Side-chain substitutions in a minibinder against a DUF3841 protein

The target is the DUF3841 domain-containing protein of Phoenicibacter congonensis.

Target sequence: MATECSTIRLYLNQTDVVWNKLQEDGIVFSKAEYVRKKYAESANVFMTIYNWFAGAAQQYVPRPEGAELPYWAQRELVNLDTSGSGHVFIVEVPLDEVVLYDYRDWTKILQFKYLPKDEADEKAFEREMEMQGADEFKALSTAFYPALKSKIISSWNRVFRHNDAIKAGTSDVKNVAAALWCIKKEWIVEEL

Starting binder: MKKFFKKLFKKSLKVAADVIDGGVLTSEESRAAFKFYLDIMRSLTDKQIHRLSNNPDDVEEIMK

Co-folded model of the target and the binder:
Amino acid sequence: MATECSTIRLYLNQTDVVWNKLQEDGIVFSKAEYVRKKYAESANVFMTIYNWFAGAAQQYVPRPEGAELPYWAQRELVNLDTSGSGHVFIVEVPLDEVVLYDYRDWTKILQFKYLPKDEADEKAFEREMEMQGADEFKALSTAFYPALKSKIISSWNRVFRHNDAIKAGTSDVKNVAAALWCIKKEWIVEEL
Amino acid sequence: MKKFFKKLFKKSLKVAADVIDGGVLTSEESRAAFKFYLDIMRSLTDKQIHRLSNNPDDVEEIMK
């Protein structure tokens, strides 16, 4: 369904550091050093996956100077992690400033799952693995299944498949999430 | 036990990152660590996975 304007309403939860920087400077970027400081030793896999996402996402929304990683936002408040302390707020962001995706596709990537085109493709891939005596663990962790490994990893580019349809209002995705290269103070509608 | 579980999960994160970078895991210890990562992540709901990705030190609290 097409919207009346070229913006999307999103929910964010950000730390006092990010919020204060946004109020002071009018714009804030997510930098890798902030993520490493927050997550310390535990950030390795998530930094790697976040860097992969950021590298791929810039073909949809160019990454501006000063941005390293995206900020993560949710279209639905129920999907936002509001645990911990911080500022929960609503922004209205121009559609050309965001990458939109189904967050369930993203969680499949975090689980190292094959990201299927559809249900038939999912079943076909499961059968392909079964026929070879493999599973995703074996395919990803050993040298014996290079074609399956490549197929799993290359499938993750499908996370961006819904971006255009969501922006056009023609998608039926329920769990829309967003990646933003920056947050601008002028986008803030309300702090919750 | 919490120290041991959290330490094992953190080790599993390192191994999982190596897999993303195209690495082949050559030791049983590394494969066991990767399996542990997968078992944890695949036991969680989508919301728990998102929370864990932002707060990896909180793995036991998130799994409650």

Binding has not been measured; all structures and outcomes here are computed predictions.

1. The predicted outcome of F34Q with S53Y is a large loss of binding. In the starting binder, F34 lies against target F112, F137, L140 and S141, while S53 hydrogen-bonds to target Y50. The mutant cannot be placed reliably, so a weakened hydrophobic patch and crowding at position 53 are only possible causes. The starting binder remains the working design.

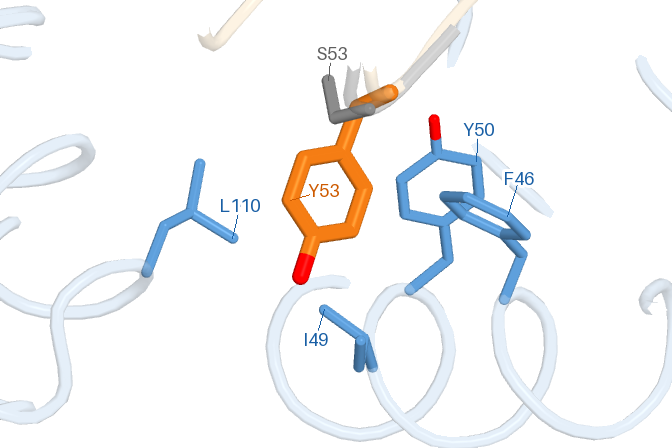
S53Y near target F46, I49, Y50 and L110, with the old side chain gray, the new one orange and target residues blue. These views use one predicted model apiece and draw its polar contacts as dashes; the text counts only contacts that most of the models share.

2. The K10Y, K14A mutant is predicted to bind better. In the first helix, Y10 keeps the lysine's contact with target S42 and adds target F46. K14 only grazes target N44, whereas A14 rests on target V45. Uncharged residues plausibly suit this nonpolar surface, although neither substitution is tested alone. This mutant becomes the working design.

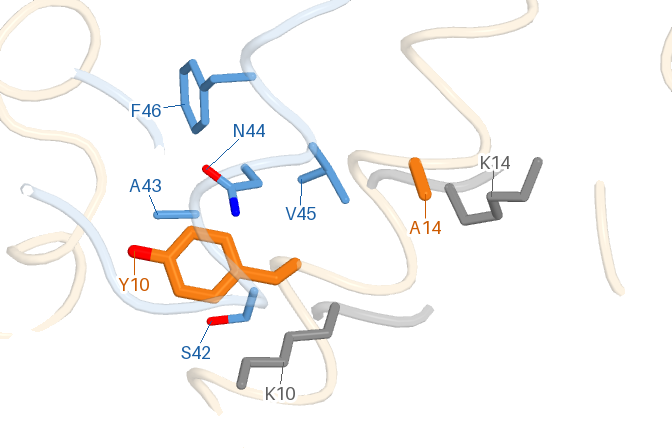
K10Y and K14A beside target S42, N44, V45 and F46.

3. A16M with R31V probably makes a much worse binder. A16 touches target F112, and methionine extends to target V45 and I49. In the second helix, V31 meets target F137 but loses arginine's hydrogen bond to the target S141 backbone. The added packing may not repay that loss, or methionine may be too bulky.

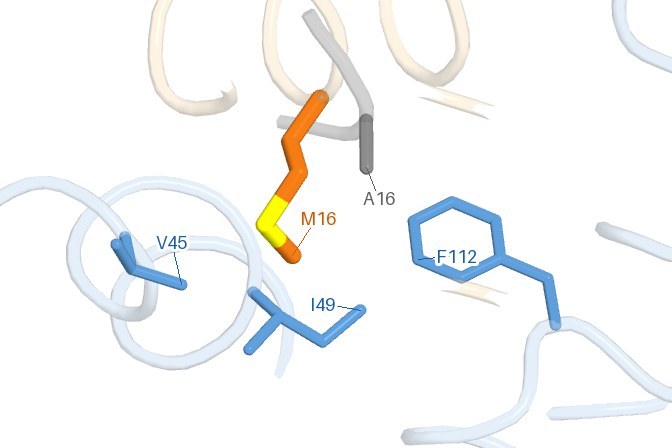
A16M among target V45, I49 and F112.

4. After A16G and D21Q, predicted affinity is sharply reduced. Glycine gives up most of alanine's contact with target F112, while binder residue 21 only brushes target T48 in either form. Removing the methyl group may both leave a gap and loosen the first helix.

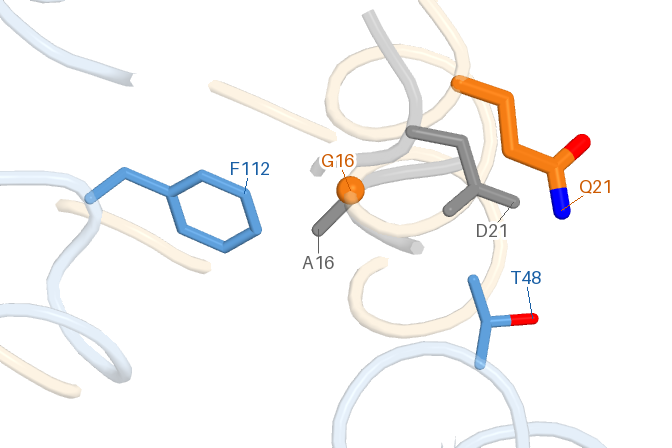
A16G and D21Q with target T48 and F112.

5. Modelled binding by the A16P, D57W mutant trails far behind that of the working design. Proline loses the contact with target F112. In the fourth helix, residue 57 leaves target Y39 for target T15 and S83 through G86, and the binder shifts position. Proline, lacking a backbone NH, may distort the first helix, which loses other contacts too.

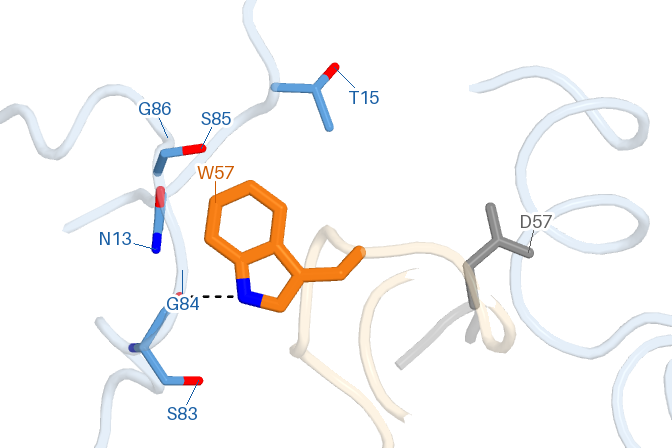
D57W near target T15 and S83 through G86, with the old binder laid onto the new pose.

6. G22N with H50N is computed to be unfavorable. Loop residue 22 stays peripheral, but neighboring G23 loses its backbone hydrogen bond to target K149. In the third helix, N50 retains histidine's hydrogen bond to target Q74 and contact with target Y103, but no longer packs against Q74. The loop may need glycine's flexibility, or position 50 may prefer a ring.

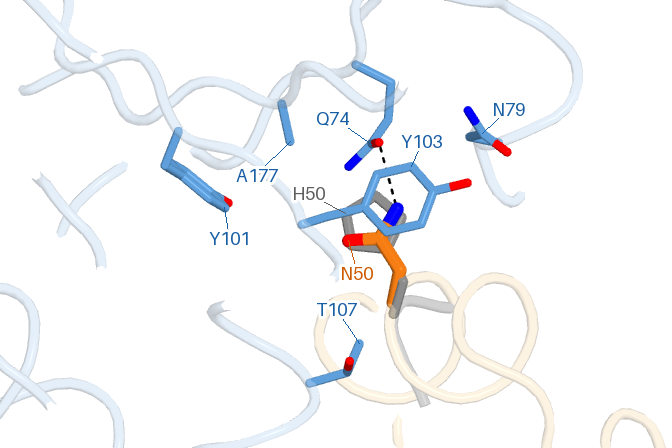
H50N near target Q74, Y103 and T107.

7. The expected result of L38W with I49L is a loss of binding. Binder L38 sits against target F112 and F137, and tryptophan adds target E136 and L140. Leucine at 49 keeps target T107 and Q111 but loses target L110. Binder R42 also loses a hydrogen bond and approaches the like charge of target K113, suggesting that the larger ring disturbs its neighbors.

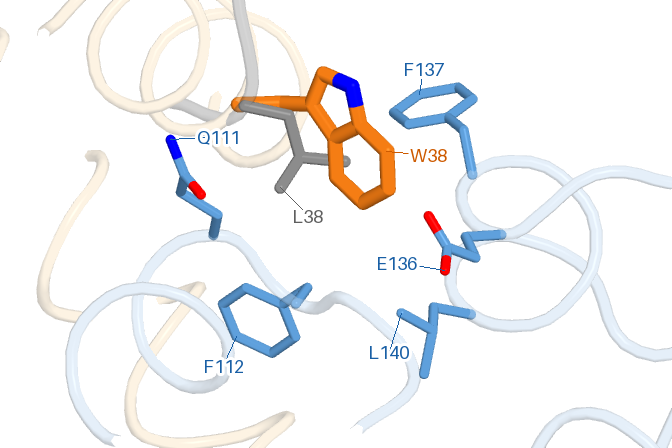
L38W against target F112, E136, F137 and L140.

8. The I49W, S53L mutant is predicted to bind much worse. W49 touches the same target residues as isoleucine, so its bulk brings no new partner. L53 reaches target Y103 and L110, but the backbone hydrogen bond from this position to target Y50 disappears. The enlarged side chains may keep the third helix from seating closely.

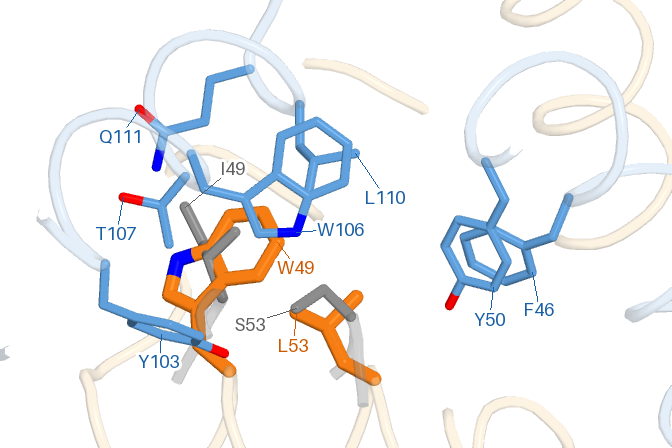
I49W and S53L near target Y50, Y103, T107, L110 and Q111.

9. Y37I with H50R probably gives a far weaker binder. Binder Y37 lies on target F112 and hydrogen-bonds to the target L110 backbone. Isoleucine has no hydroxyl and scarcely reaches F112. R50 exchanges a hydrogen bond to target Q74 for one to the target N79 backbone. Losing tyrosine's dual role is a plausible cause, though arginine may contribute.

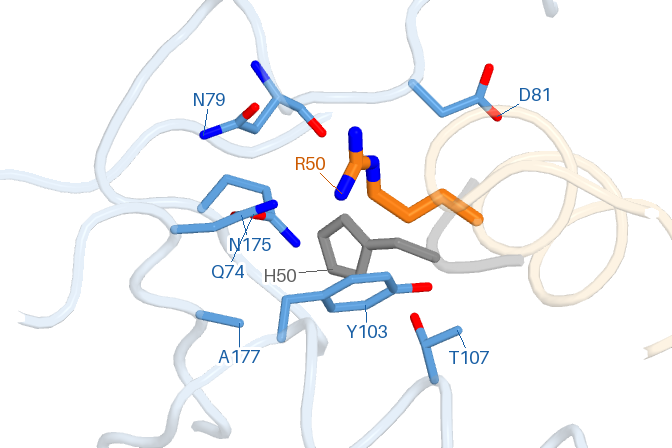
H50R near target Q74, N79 and Y103.

10. After R31Y and S53Y, computed affinity falls steeply. Y31 spreads over target F137, S141 and T142 but lacks arginine's hydrogen bond. Y53 meets target F46, I49 and L110 while losing the backbone bond to target Y50. Each mutant that enlarges S53 has fared badly, suggesting limited room, although each carries a second substitution.

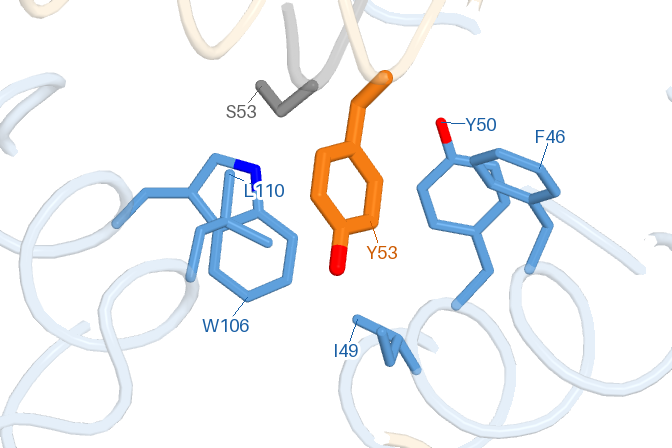
S53Y among target F46, I49, Y50 and L110.

11. Predicted binding by the I49V, N54R mutant surpasses that of the working design. Valine keeps target T107 and L110 while releasing target Q111. Residue 54 leaves target W72 and Q74, and its backbone now hydrogen-bonds to target K38 as well as Y39. Binder A16 and A17 also gain contact with target V45. The binder may settle more comfortably overall, but the credit cannot be divided. Both substitutions join the working design.

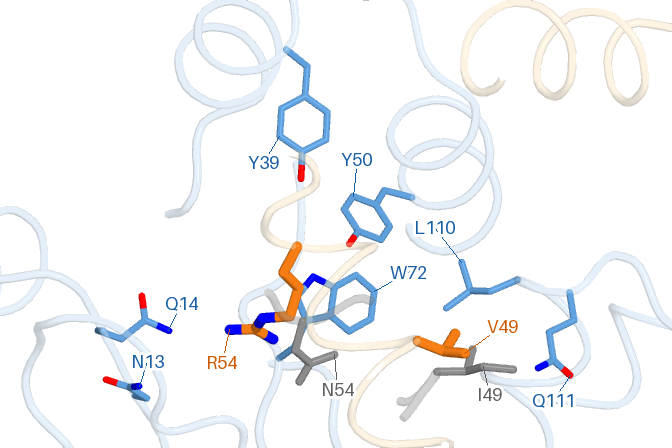
I49V and N54R with target Y39, W72, L110 and Q111.

12. R31K with L38V is expected to make a much poorer binder. Residue 31 now makes only glancing contact as either arginine or lysine. L38, however, presses against target F112 and F137, and the shorter valine hardly reaches the target. Lost hydrophobic packing is the likelier explanation.

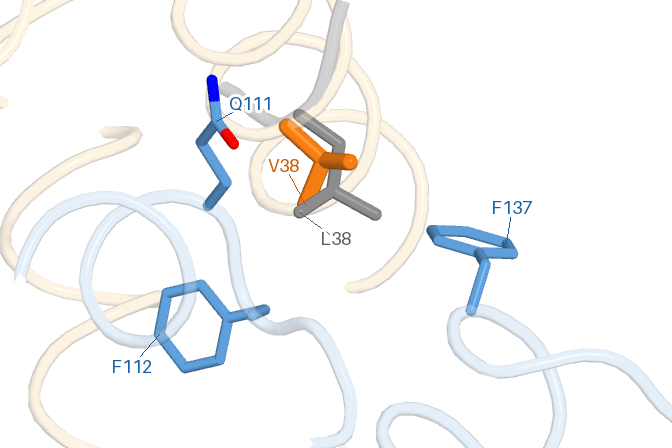
L38V beside target Q111, F112 and F137.

13. After Y10W and D58L, modelled affinity is greatly reduced. Both aromatic residues touch target S42, and binder residue 58 stays at the fringe near target S83. These local contacts do not explain the loss, though elsewhere binder V19 loses its backbone bond to target K149.

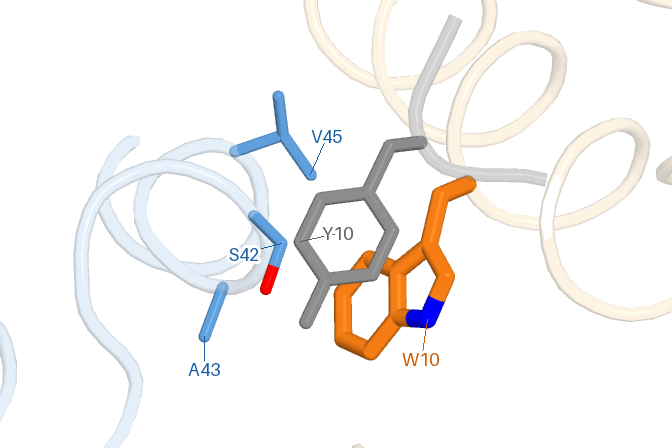
Y10W near target S42, A43 and V45.

14. G22P with V49N is predicted to be strongly unfavorable. Beforehand, binder G22 skims target K149, and V49 rests on target T107 and L110. No dependable bound arrangement emerges for the mutant. Proline may constrain the loop, and asparagine may bury a polar amide where a hydrocarbon fits better.

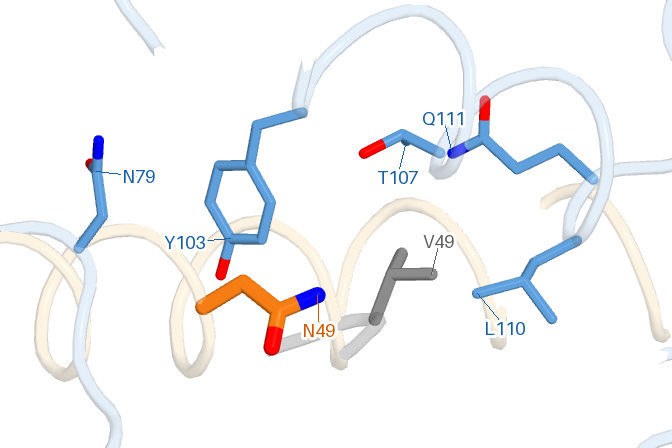
V49N near target T107, L110 and Q111, with the mutant laid onto the earlier design's pose.

15. The computed outcome of A16F with V19L is a large loss of binding. F16 keeps target F112 but trades target V45 for target T48 and I49, both of which binder I20 loses. L19 preserves packing with target F112 and L140, but not the backbone bond to target K149. Phenylalanine may displace I20, consistent with the poor showing of every mutant that replaces A16.

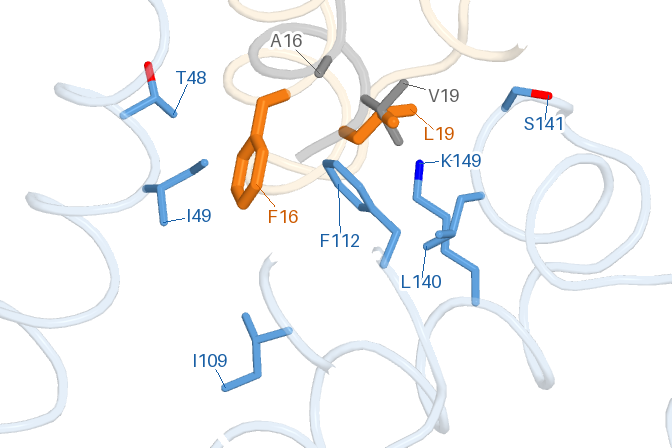
A16F and V19L among target T48, I49, F112, L140 and K149.

16. The D46Y, H50F mutant is predicted to bind about as well as the working design. Y46 replaces a salt bridge to target R104 and a hydrogen bond to target T107 with packing alone. F50 keeps histidine's contacts with target Y103 and W106 but loses its bond to T107. Aromatic packing may offset the missing polar interactions. The working design is retained.

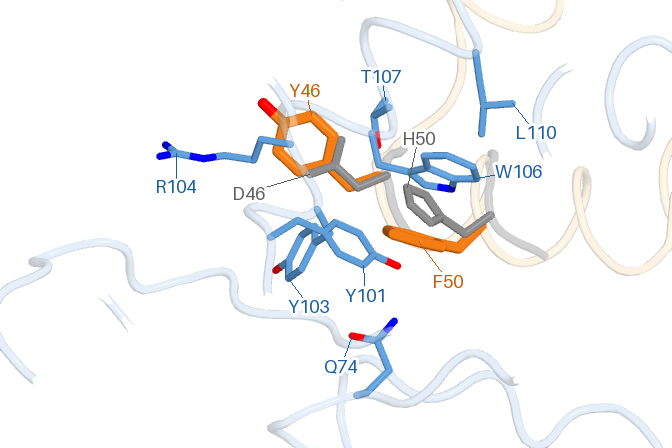
D46Y and H50F near target Y103, R104, W106 and T107.

The best design is mutant 11, which carries K10Y, K14A, I49V and N54R. Its interface is modelled with confidence, and it is predicted to bind far better than the starting binder.

Final binder: MKKFFKKLFYKSLAVAADVIDGGVLTSEESRAAFKFYLDIMRSLTDKQVHRLSRNPDDVEEIMK

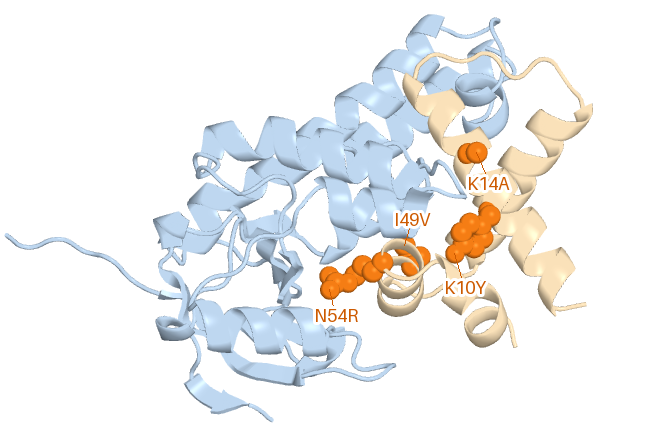
The final complex, with the target pale blue, the binder pale orange and side chains that differ from the start shown as orange spheres.

The predictions favor closely fitted hydrophobic coverage of target V45, F46, F112, F137 and L140, supplied by binder L13, A16, V19, I20, F34, Y37 and L38. Polar contacts accompany it: binder Y37 bonds to the target L110 backbone, R42 pairs with target E136, S53 bonds to target Y50, and the loop backbone engages target S141 and K149.

Because the substitutions come in pairs, individual preferences remain inferences. On the binder, they point to alanine at 16, glycine at 22, leucine at 38 and serine at 53, along with Y10 paired with A14 and V49 paired with R54. Positions 46 and 50 tolerate aromatic rings together. The changes to avoid are extra bulk at 16, 49 or 53, proline in the first helix or the following loop, polar amides at 34 or 49, and shorter side chains at 37 or 38. In these models, a side chain that fits its space generally does better than a larger one that touches more of the target.